# Mutating a nanobody against signal peptidase I

The target was signal peptidase I from Chloroflexota.

Target sequence: MLKNLFNQKINIIEKSMEPSLLNGSSIIMRKIIFFYKPKRFDIVHFKNNKKNLIKRVVGLSNETIQVRKGILIINGKRISENYISRNHIFDFPEIVIGKGELFVMGDSRKISIDSRKFGPVKTKNILSFYRF

Starting nanobody, numbered sequentially along the chain: QVQLQESGGGLVQAGGSLRLSCAVSGSTLSILNMGWYRQAPGKQREFVASILSDGETFYRDSVKGRFTISRDNAKNTVYLQMNSLKPEDTAVYYCNADYDASSGFPPGEYYWGQGTQVTVSS

A model of the two together, with the target as the first chain:
């Protein structure tokens, strides 16, 4: 299984990343061996409170993030989110993302428990990622 | 509608303790995800701690081990116990809430309190 040295298959067993990742599907993700350099919109796998989670990186280290009238705003600039199927009014005041932190959200914005409720996650805690 | 009222802020010496309260009306804690944010003068608001409807808790690393979030469902109140306070903890502290996805209530609306001032003197 030479793929398993650098990649891992992850089975999706919940709905927080729908429709991008359907419940019951799988994804091949790249393992973090040394150092992960985050890119906006990466899909990441990490542990939080002993649970394995899959979320999308929406905000990067040292950025501010806000949702106003359903629109994502990063560092005061509007950001298009093509991966979500519906606009939602999930207004969220401008908050800061710390050094070495990522703000992660599920694509199913209504049901996802993510950085909006557990805060930013540490970049060093990312176990694997998927990037287009 | 869900309404949140923070209390318990004040002036305290470094190393001291405060307990913030967030009284909830218009709903019950058992179906809400609750959190605390703070905003220092001239800075953006930042996450501090949260407690989900199932009791799972989360903390910002800089407060972990010093702050404890808890709830009392009978009093419909969420608490933030803040120990070993530092001048860097000086901020307005805001309580927030949203309905848990399983609650049967519309998700995706966040409710915020007016804030309570915490000032830690050196």

All structures and effects on binding described here were computed rather than measured.

## D98A

Introducing D98A into the starting nanobody, the first reference, left its predicted grip on the target about the same. In CDR3, D98 had formed a salt bridge with target K117, which alanine only grazed. Elsewhere, binder P107 gained contact with target F90, while framework residues Y37 and Q44 lost contacts. The salt bridge appeared dispensable here, but removing it brought no gain, so D98 stayed.

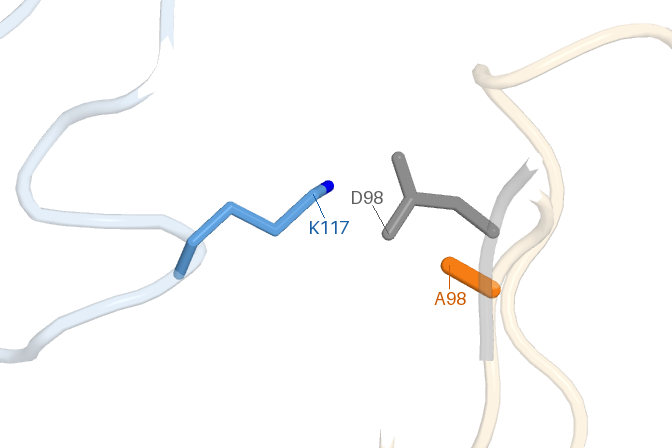
D98A is shown near target K117, with the old side chain in gray, the new one in orange and the target's residues in blue. Here and below, any dashes link polar atoms that lie close in one sampled model; a bond that most other predictions lack is treated as absent in the text.

## L52E

The CDR2 mutation L52E greatly weakened predicted binding and was discarded. Leucine had lain just within reach of target I113 and K117, whereas the glutamate candidate could not be placed reliably. A nearby lysine might seem to invite an acid, but the cost of burying a charge beside an isoleucine may have outweighed any attraction.

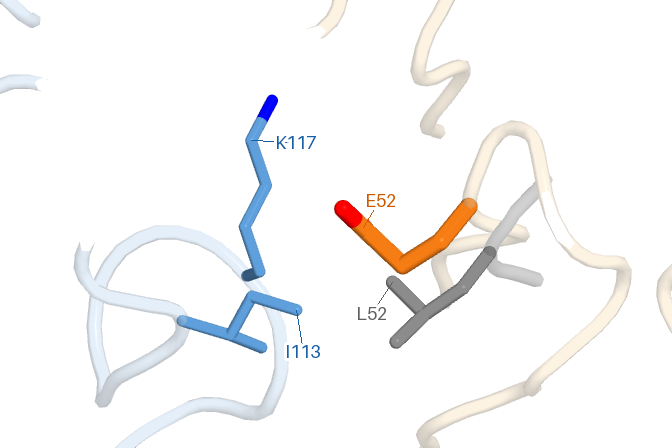
L52E is shown with target I113 and K117.

## P107I

The P107I candidate was predicted to bind better and became the reference. Proline at this CDR3 position had rested against target K110. Isoleucine kept that contact and added target F90, although binder Y37 lost its packing with target F92. A branched hydrocarbon suits an aromatic ring, so reaching F90 plausibly helped in this background.

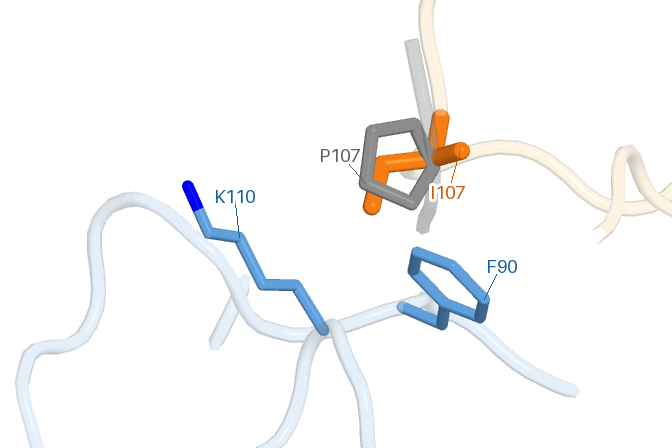
P107I is shown with target F90 and K110.

## A101S

With A101S introduced into CDR3, predicted affinity held steady. Alanine and serine both lay against target I111, and the added hydroxyl brought no new interaction. The reference kept alanine.

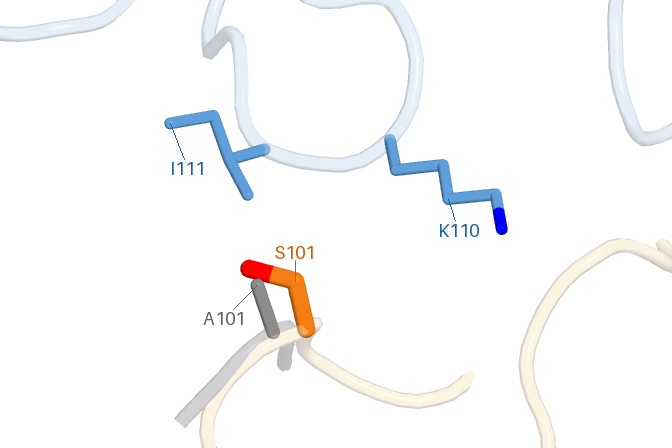
A101S is shown with target K110 and I111.

## Y110F

Modelled binding under Y110F was preserved, and the reference did not change. The CDR3 tyrosine had only brushed target D91, F92, R116 and K117, while phenylalanine settled against target F90. The hydroxyl seemed to matter little, and another contact with F90 was not in itself an improvement.

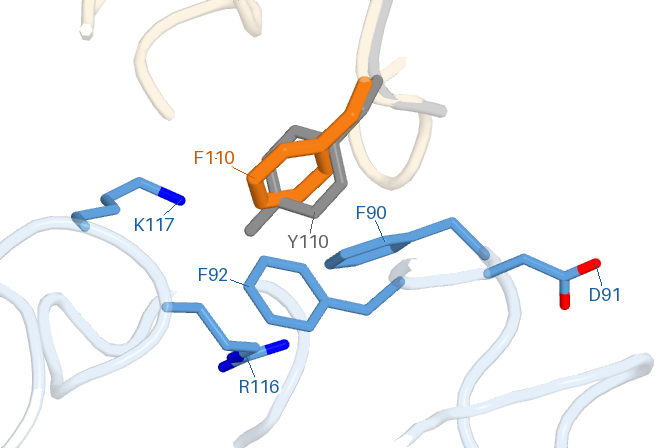
Y110F is shown with target F90, D91, F92, R116 and K117.

## N33H

Consider N33H, in CDR1. It raised predicted affinity and joined P107I in the reference. Asparagine had contacted target K117, and histidine reached both K117 and target I113. Its ring offers a broader surface than an amide, which may have fitted better against the hydrocarbon portions of those side chains.

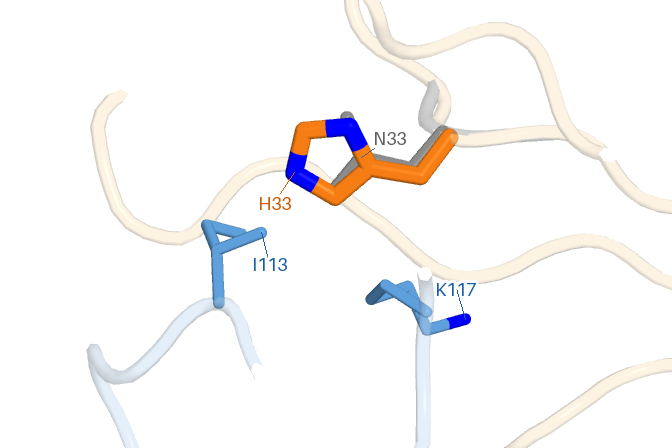
N33H is shown with target I113 and K117.

## N96G/A101S

Grafting N96G/A101S onto the reference improved its predicted grip, and both CDR3 mutations were carried forward. N96 had skimmed target K117, while glycine made no lasting contact. At binder position 101, packing shifted from target I111 to K110, and serine hydrogen-bonded to the K110 backbone.

Other contacts shifted too. Binder L52 closed onto target I113 and K117 as binder H33 let go of I113. In the framework, Q44 moved from target E94 to V96, and Y37 lost its hydrogen bond to the backbone of target R116.

A101S alone had been neutral on an earlier reference, so glycine may have let the loop settle where serine became useful. N96G was never tested alone, however, and the credit belongs to the pair.

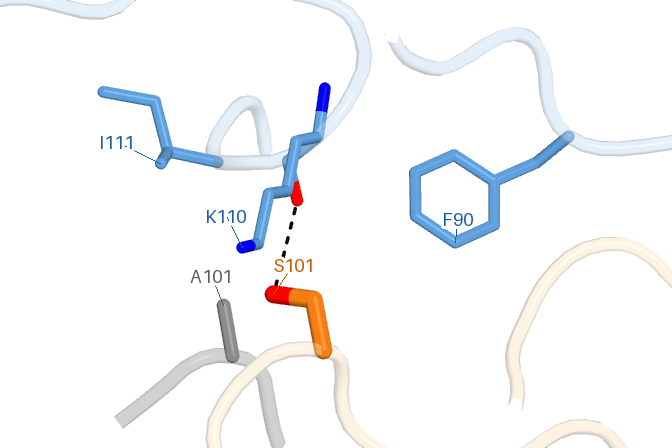
A101S is shown with target F90, K110 and I111.

## S50Y/F58W

The CDR2 pair S50Y/F58W sharply weakened predicted binding and was rejected. S50 had hydrogen-bonded to the backbone of target K117, and F58 had nestled against target N49 and F118. No dependable binding arrangement emerged for the candidate. Both replacements are larger, making crowding plausible, but neither can be blamed individually.

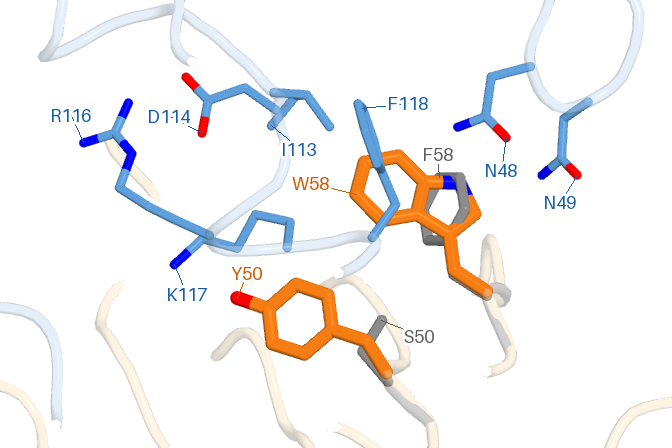
S50Y/F58W is laid onto the reference's pose, near target residues including N49, K117 and F118.

## L52I/G108P

The L52I/G108P candidate brought neither gain nor loss in predicted binding and was not kept. I52 retained contact with target K117 but lost I113. In CDR3, P108 preserved glycine's backbone-to-backbone hydrogen bond with target D91 and added packing against target F90. The changes may have offset each other, or each may have mattered little.

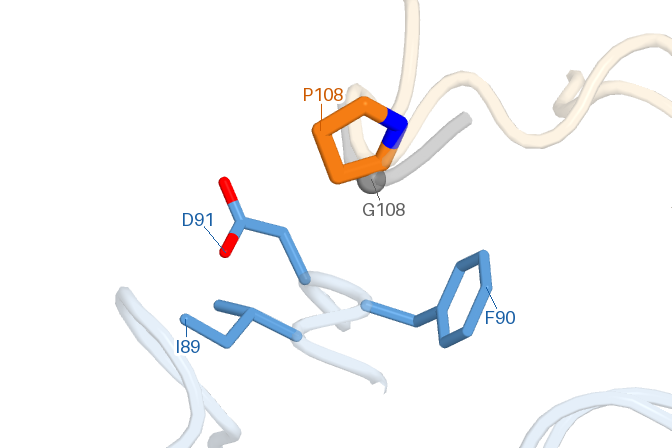
G108P is shown with target I89, F90 and D91.

## S50T/G108P

With S50T/G108P introduced, computed affinity stayed level, and the reference stood. Threonine kept the hydrogen bond to the backbone of target K117 and also packed against that residue, while P108 again held the backbone bond to target D91.

Binder F47, F58 and P106 gained packing, but the losses included the hydrogen bond from binder E56 to target N49 and the salt bridge from binder R60 to target E101. At least in this pairing, position 50 accepted a slightly larger residue that retained a hydroxyl.

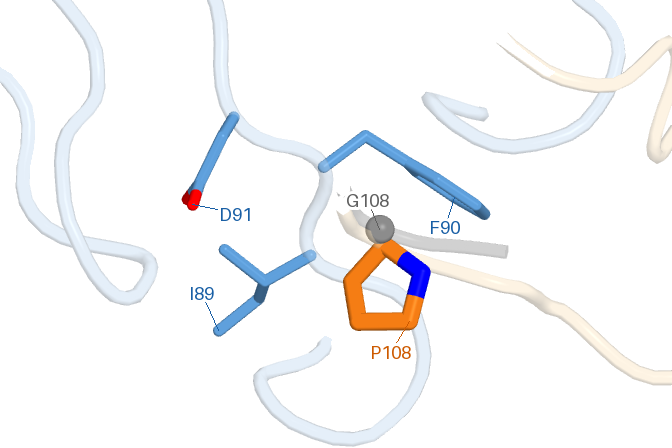
G108P, from the S50T/G108P candidate, is shown with target I89, F90 and D91.

## F58Q

Predicted binding under F58Q was severely impaired, so F58 stayed. Its ring had lain against target N49 and F118, and the glutamine candidate had no trustworthy placement. This single mutation showed that the position was sensitive, probably because a flexible, polar amide could not replace an aromatic face beside target F118.

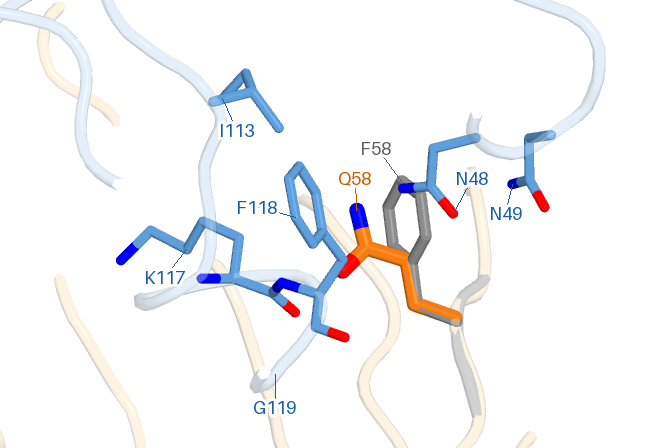
F58Q is laid onto the reference's pose, near target residues including N48, N49 and F118.

## I107P

Consider I107P, which restored the starting residue. Relative to the reference, predicted affinity was neither raised nor lowered, and isoleucine was retained. Both residues now packed against target F90. Isoleucine's earlier advantage may therefore have depended on the surrounding sequence, fading once proline could reach the same ring.

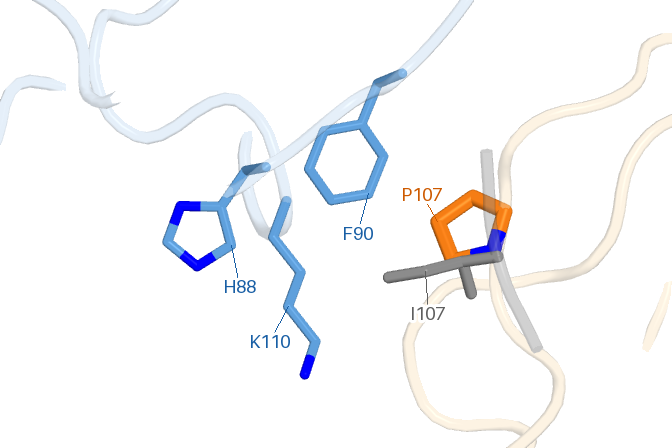
I107P is shown with target H88, F90 and K110.

## L52I

Grafting L52I alone onto the reference left its modelled grip essentially unchanged, and leucine stayed. Both isomers lay against target I113 and K117. Together with L52E, this suggested that nonpolar character mattered more here than the exact branching.

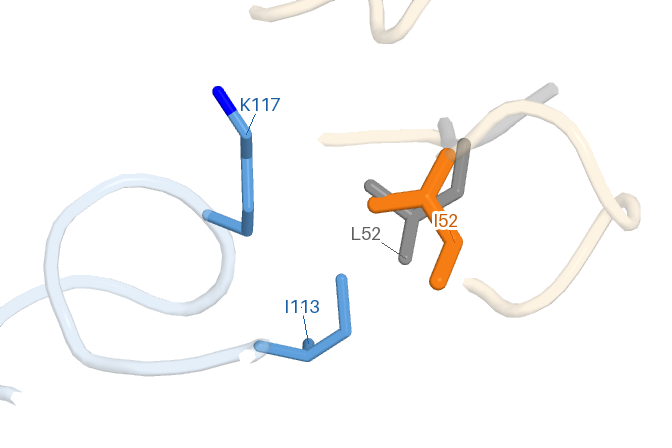
L52I is shown with target I113 and K117.

## D98R

The charge reversal D98R greatly weakened predicted binding and was dropped. It removed the acid that had paired with target K117, and the complex could no longer be modelled with confidence. Since alanine had been tolerated in the starting design, the missing salt bridge was unlikely to be the whole cause. Arginine's bulk, or repulsion from the lysine, better fitted both results.

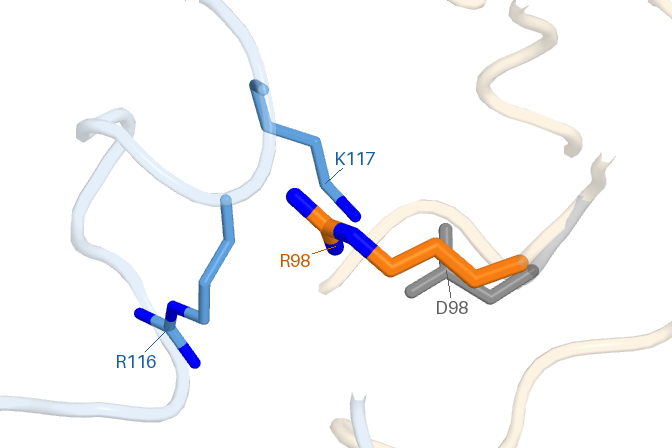
D98R is laid onto the reference's pose, near target R116 and K117.

## E56G/Y110R

The E56G/Y110R candidate was predicted to bind far worse and was discarded. In CDR2, E56 had made a hydrogen bond with target N49 and a salt bridge with target K51, and glycine kept neither. At binder position 110, arginine traded packing against target P93 for a hydrogen bond to the backbone of target R116, bringing its positive charge close to target K117. Several neighbouring contacts also changed. Lost polar contacts, charge repulsion or both could have caused the decline.

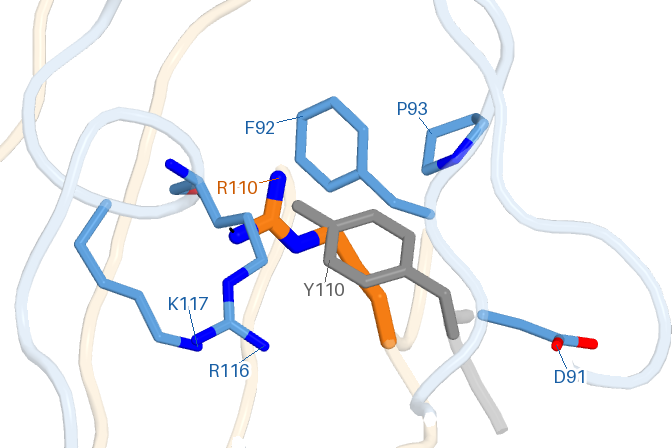
Y110R is shown with target D91, F92, P93, R116 and K117.

## N33H/N96G/A101S/P107I

The best design overall carried N33H/N96G/A101S/P107I. It was predicted to bind far better than the starting nanobody, and its interface was modelled with confidence.

Final sequence: QVQLQESGGGLVQAGGSLRLSCAVSGSTLSILHMGWYRQAPGKQREFVASILSDGETFYRDSVKGRFTISRDNAKNTVYLQMNSLKPEDTAVYYCGADYDSSSGFPIGEYYWGQGTQVTVSS

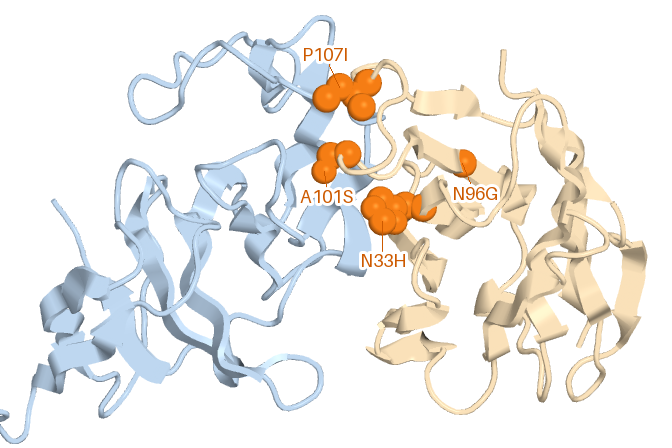
The whole final complex is shown with the target in pale blue, the binder in pale orange and the side chains that differ from the start as orange spheres.

## What this target wants from a binder

The predictions favored close packing around target I113, K117 and F118. On the binder, that meant histidine at 33, leucine or isoleucine at 52, phenylalanine at 58 and a small hydroxyl-bearing residue at 50. In CDR3, they favored G96 together with S101, and a nonpolar residue at 107 that reached target F90.

Around this core, binder E56, R60, D61 and D98 formed salt bridges with target K51, E101, K122 and K117, respectively. The framework aromatics Y37, F47 and W112 supplied further packing, although no mutation tested their importance.

The predictions argued against an acid at binder position 52, a polar amide at 58 and arginine at 98. They also disfavored enlarging 50 and 58 together, and removing the acid at 56 while adding a positive charge at 110, close to target K117.